Nanobody variants against TusB

The target is the sulfurtransferase complex subunit TusB from Vibrio.

Target sequence: MLHLIKSSHALEEALLLCTASDAIVLLEEAVYAATSVHPLRSLLPKQGVYVLHADVLARGLESRLSTNIPIVDYHQLVDLTVEHSPSLTWS

Starting nanobody, numbered sequentially along the chain: EVQLLESGGGEVQPGGSLRLSCAASGFTVSDYDMSWYRQAPGKQREWVSIIYSDGYTDYAESVKGRFTISRDNAKNTLYLQMSSLRAEDTAVYYCARHNEDDGDEDSPAVDYWGQGTLVTVKP

In silico complex, binder last:
Amino acid sequence: MLHLIKSSHALEEALLLCTASDAIVLLEEAVYAATSVHPLRSLLPKQGVYVLHADVLARGLESRLSTNIPIVDYHQLVDLTVEHSPSLTWS
Amino acid sequence: EVQLLESGGGEVQPGGSLRLSCAASGFTVSDYDMSWYRQAPGKQREWVSIIYSDGYTDYAESVKGRFTISRDNAKNTLYLQMSSLRAEDTAVYYCARHNEDDGDEDSPAVDYWGQGTLVTVKP
């Protein structure tokens, strides 16, 4: 299953439902949770977490992301939706 | 030298409001990511809210909609406006300055803590 997370609002709740075979993509303002200072970052799984490049760029966060969280473009996001079907969106 | 001095704690009735202040010296508040944490008796210190240097704010789910983090750059002061207070908000509240965010997972997230200010919400 792919979890598309758009804000911190549902992040803790989404993580409770996330299994080891699931993947997570941080979108929109949820990309702040990928910064090394964000208190909720420590709750993220060590693998299967991604952040959308376009949303990172829009917020000037390129140099602030944790180095262990891969950055994906729009094509790679589409590949993740196919690989981890079905998708669930958290706003 | 870096110093963080919290004030504004006290006793309040349920549903009441308080504003906490954190006067900073030795650095410019707006250049850093800043947070509030709290520690209730017998519990671990927990995160409450963060304000990033770019102005983005985020909140723990338990306080979202009731607490507002802000700063006054002219006074070099961080604030936490608390409203709709509940008994479970009773804790010592700490101001914190975060480290430079360079993606280093091994570095502590907080490099300076204030002394804390006590908030007591009466049952």

Every structure and every effect on binding described here comes from computation, not from measurement.

What happens when the nanobody's CDR3 loop takes D101G and G103T together?

Prediction: Computed binding stays about level. D101 hydrogen-bonds to target S36 and forms a salt bridge with target R64, and glycine keeps neither. T103, like the glycine before it, only grazes the target. The aspartate's contacts therefore look dispensable here, and the starting design stays.

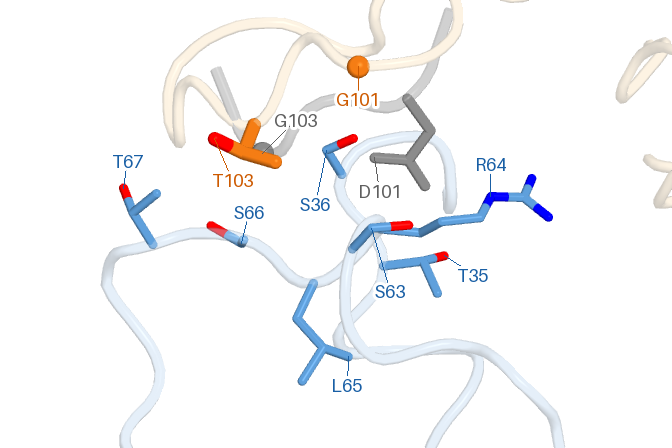
D101G and G103T near target S36 and R64, with old side chains in gray, new ones in orange and target residues in blue. These views use one predicted model apiece and draw its polar contacts as dashes; a bond that most other predictions lack is treated as absent in the text.

Does a long, charged side chain change things, as in G103R?

Prediction: Predicted affinity hardly moves. Where glycine made little contact, arginine rests against target S63 and hydrogen-bonds to the backbone of target L65. Meanwhile, binder W47 loses touch with target L40. Gain and loss may cancel, and the replacement is not kept.

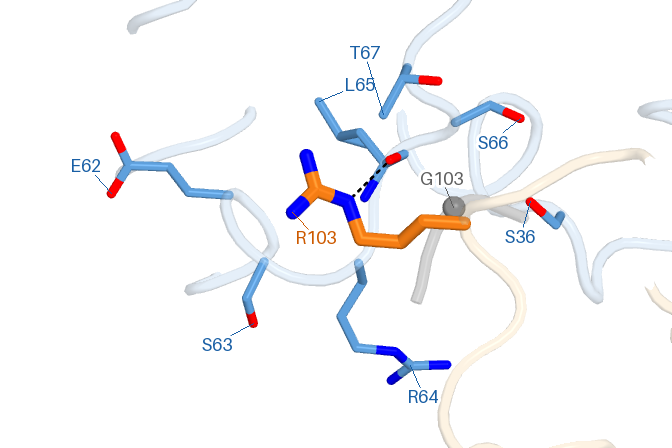
G103R beside target S63, R64 and L65.

What about Y52T in CDR2, combined with G103H?

Prediction: This mutant is expected to be a much weaker binder. Y52 lies against target Y32, T35, V37, H38 and R64, hydrogen-bonding to T35 and the backbone of Y32. Threonine is probably too small to fill that space, but the mutant cannot be placed reliably on the target, and H103 may contribute.

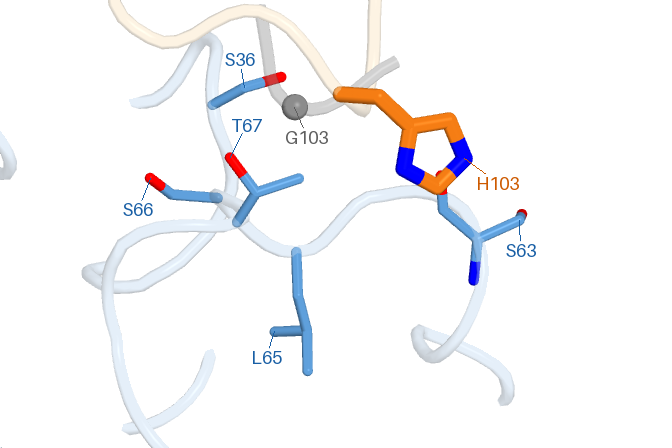
G103H with target S36, L65, S66 and T67.

How does the nanobody fare with Y52G and D101P?

Prediction: Computed binding drops sharply, and no dependable complex emerges. Glycine removes the whole ring at binder position 52, while proline removes the charge at 101 and constrains the loop. Since an earlier mutant tolerates losing D101, the missing tyrosine is the likelier cause, though proline could do its own harm.

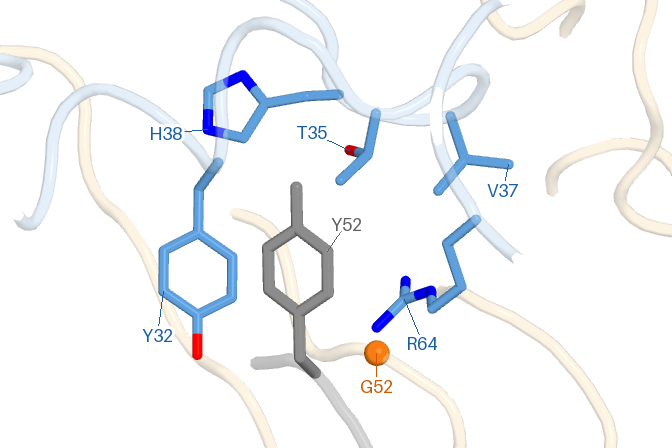
Y52G among target Y32, T35, V37 and H38.

Suppose one aspartate goes and another arrives, through D54S and G103D. What follows?

Prediction: Predicted affinity falls. Binder D54 hydrogen-bonds to target Y32, which the shorter serine may not reach, and D103 adds charge to an already acidic loop. The mutant's binding geometry is uncertain, so either could be responsible.

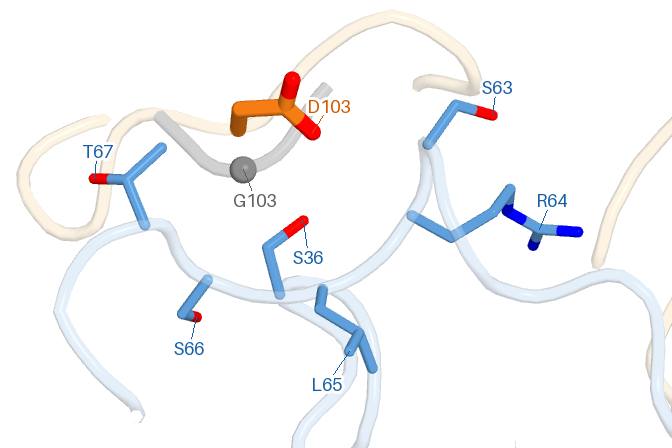
G103D near target S36, R64 and L65.

What do D58N and D101F do as a pair?

Prediction: They are expected to give a far weaker binder, with no well-defined placement. Binder D58 hydrogen-bonds to target S8 and H38, and asparagine turns one accepting oxygen into a donor group, which may spoil that arrangement. Phenylalanine puts a bulky ring where D101 met target S36 and R64. The two effects cannot be separated.

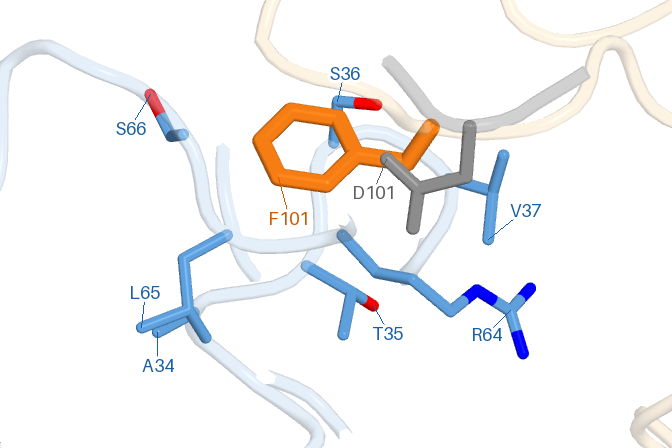
D101F, laid onto the earlier design's pose, near target S36, V37 and R64.

How does the single CDR3 replacement H98V turn out?

Prediction: Computed binding goes down steeply. Binder H98 leans on target V37, so a hydrophobic replacement might seem suitable. Valine, however, is short and branches close to the backbone, and it may fail to reach V37 or may disturb the loop. There is no trustworthy structure to settle this, and the starting design remains the best design so far.

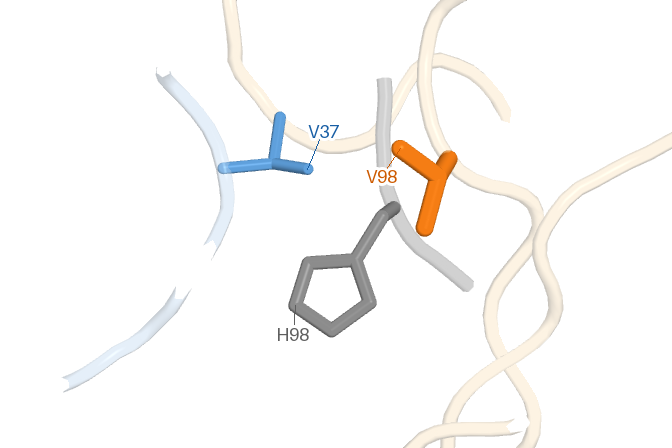
H98V next to target V37.

What comes of N99F and S107G, also in CDR3?

Prediction: Predicted affinity rises, and this mutant becomes the best design so far. The direct contacts explain little: F99 only brushes target V37, as asparagine did, and G107 gains just a faint contact with target R41. Elsewhere, binder E100 gains a salt bridge to target R64, binder E61 a hydrogen bond to target H9, and binder D54 packing against target Y32, while binder E105 loses its hydrogen bond to target N68. The pair may act by changing how the loop settles.

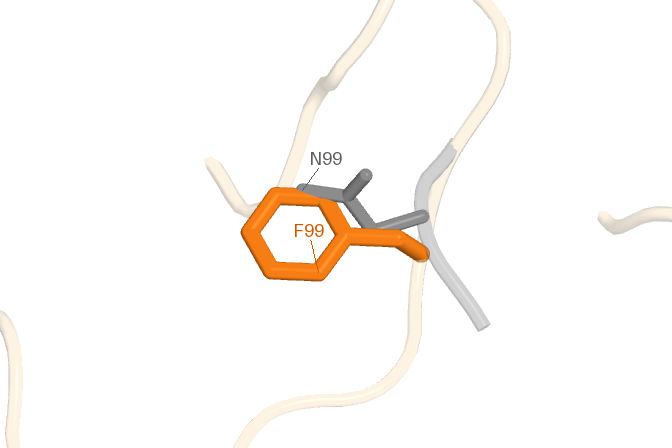
N99F, with no target residue close enough to be drawn.

With those two carried forward, what is the effect of S53T and H98L?

Prediction: The mutant is expected to be a stronger binder, and both replacements are kept. Position 53 still only skims target R64, and leucine takes over histidine's contact with target V37. Binder I50 now also meets V37, binder E61 packs against target H9, and binder D101 pairs with target R41, although binder D54 loses its packing against target Y32. Leucine reaches farther than valine and may suit this hydrophobic spot, but T53 could share the credit.

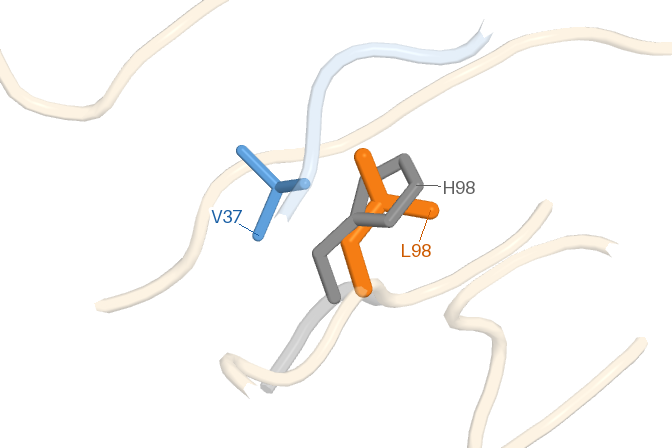
H98L next to target V37.

Do D102S and E105D shift the balance?

Prediction: Computed binding is essentially unchanged, and neither is kept. By now E105 only grazes target R41, whereas D105 forms a salt bridge with it and hydrogen-bonds to target S66 and N68. In exchange, position 102 loses its backbone hydrogen bond to target T67, and binder D101 loses its bridge to R41. One set of polar contacts seems to replace another.

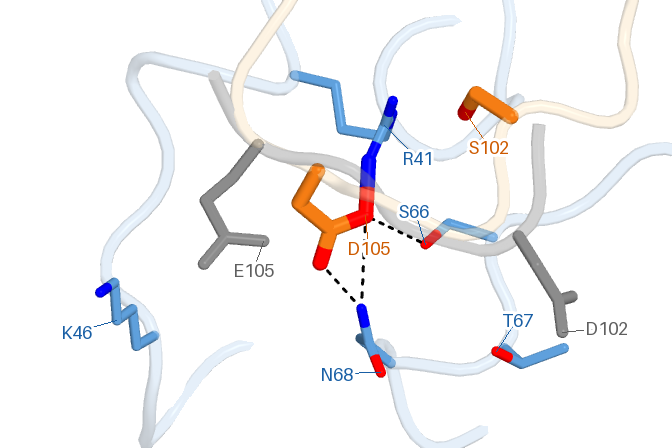
E105D and D102S near target R41, S66, T67 and N68.

What if CDR2 takes Y56R while CDR3 takes L98W?

Prediction: Predicted affinity falls a long way, and the model finds no convincing fit. Binder Y56 lies against target E29 and Y32. Arginine could in principle pair with E29, but it gives up the aromatic ring. Tryptophan may be too large where leucine meets target V37. Either could account for the loss.

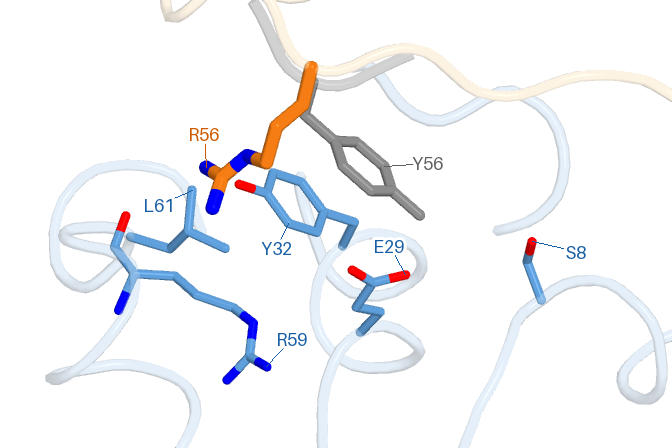
Y56R, laid onto the earlier design's pose, near target E29, Y32 and R59.

And Y56N on its own?

Prediction: A much weaker binder is expected, and this time position 56 alone is responsible. The bound arrangement is unclear, but a small polar amide probably cannot replace the broad surface that tyrosine offers target E29 and Y32.

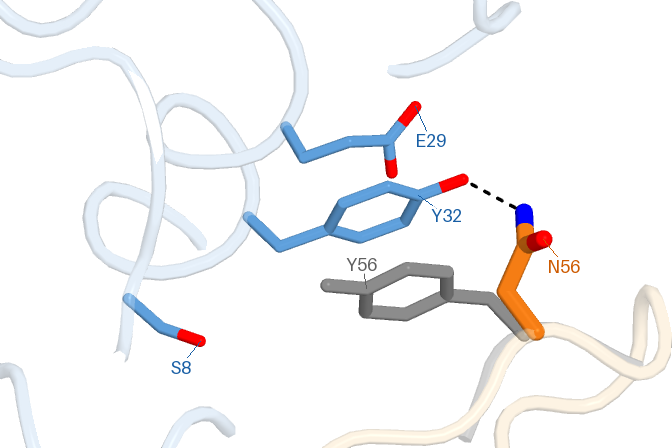
Y56N beside target S8, E29 and Y32.

Where do Y52K and E100F lead?

Prediction: Computed binding goes far down, leaving no reliable structure. Lysine puts a flexible, charged chain where the ring nestled among target Y32, T35, V37 and H38. Phenylalanine cannot keep the salt bridge from E100 to target R64. The result fits a need for a ring at 52, although the lost charge at 100 may matter too.

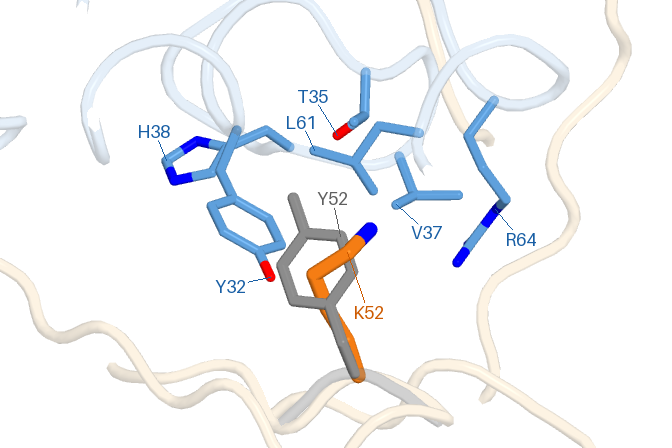
Y52K, laid onto the earlier design's pose, among target Y32, T35, V37 and H38.

What does D102L do by itself?

Prediction: Computed binding goes up, making this the best design so far. Leucine keeps a backbone hydrogen bond to target T67 and adds packing against target R64. Its larger nonpolar side chain may lie along the arginine's hydrocarbon stem, a contact that neither aspartate nor serine makes. Binder D101 loses its salt bridge to target R41, apparently an affordable cost.

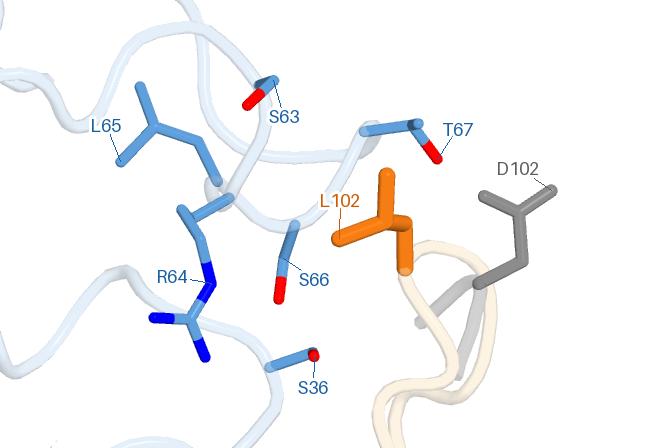
D102L near target R64 and T67.

How do I50R and D58L in CDR2 compare with that design?

Prediction: Predicted affinity is much lower, and the mutant has no clear position on the target. Binder I50 touches target V37 and P39, a nonpolar patch likely to suit arginine poorly. Leucine at 58 cannot make the aspartate's hydrogen bonds to target S8 and H38. Both are plausible mismatches, and neither is tested alone.

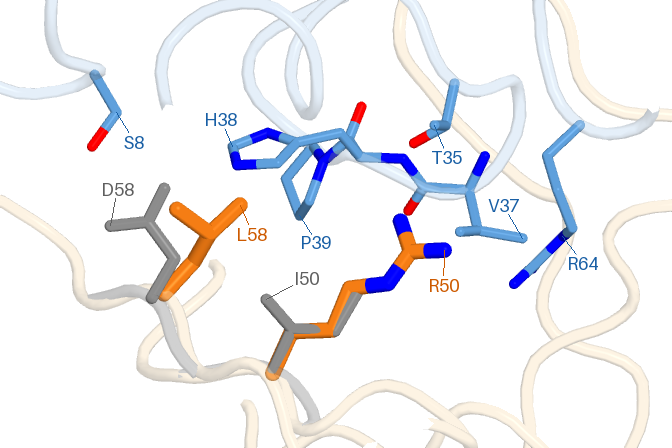
I50R and D58L, laid onto the earlier design's pose, near target S8, V37, H38 and P39.

What happens with Y56F?

Prediction: Predicted affinity holds about steady, and tyrosine stays. Phenylalanine lacks the hydroxyl but lies against target E29 and Y32 just as tyrosine does. Set beside Y56N, this suggests that the ring is what counts.

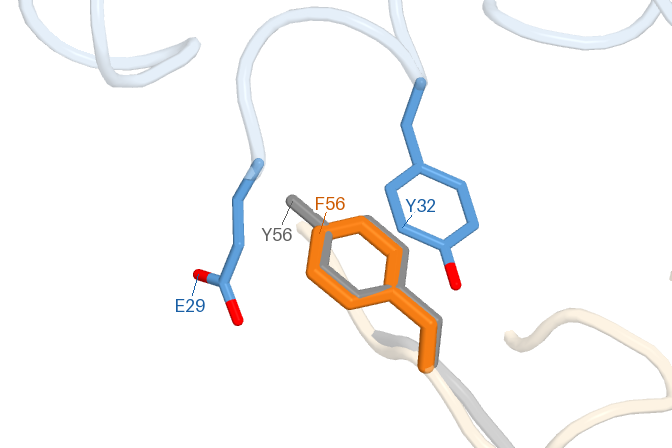
Y56F against target E29 and Y32.

What about Y52F together with L102K?

Prediction: The mutant is expected to bind about as well, and it is not carried forward. F52 loses the hydrogen bonds to target Y32 and T35 but preserves the ring's packing. K102 keeps a backbone hydrogen bond to target T67 and loses the contact with target R64. Binder W47 and D58 gain packing against target H38, and binder A109 against target V37, which may compensate. At 52, too, the ring seems more important than its hydroxyl.

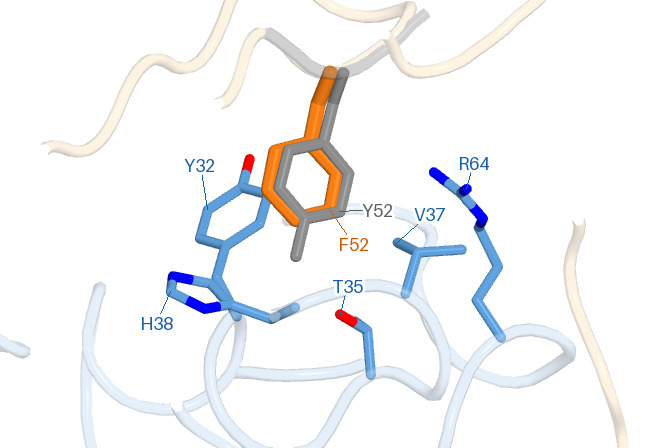
Y52F among target Y32, T35, V37 and H38.

The best design overall carries S53T, H98L, N99F, D102L and S107G. It is expected to be a far stronger binder than the starting nanobody, and its interface is modelled with moderate confidence.

Final sequence: EVQLLESGGGEVQPGGSLRLSCAASGFTVSDYDMSWYRQAPGKQREWVSIIYTDGYTDYAESVKGRFTISRDNAKNTLYLQMSSLRAEDTAVYYCARLFEDLGDEDGPAVDYWGQGTLVTVKP

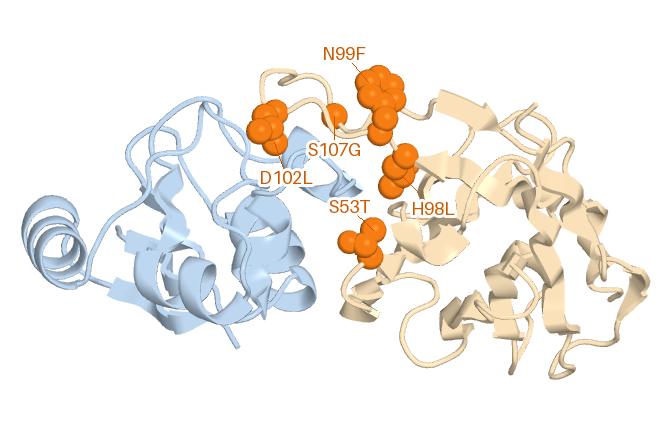
The whole final complex, with the target in pale blue, the binder in pale orange and the side chains that differ from the start as orange spheres.

So what does TusB want from a binder? The predictions favor aromatic rings at binder positions 52 and 56, the first among target Y32, T35, V37 and H38 and the second against target E29 and Y32. Tyrosine or phenylalanine appears to serve at either. Around target V37 and P39, they favor nonpolar contact from binder I50 and a medium-sized side chain such as leucine at 98. Binder D54 and D58 supply hydrogen bonds, and binder D33 and E100 pair with target R64, though none of these is tested alone.

In CDR3, the predictions favor leucine over aspartate at 102, with lysine apparently tolerated, and they favor F99 and G107 as a pair. Positions 101, 103 and 105 accept some changes, but new polar contacts from 103 or 105 bring no net computed gain. The changes to avoid are nonaromatic residues at 52 or 56 and valine at 98. On the less certain evidence of paired replacements, the predictions also argue against tryptophan at 98, arginine at 50 and giving up the aspartate at 58.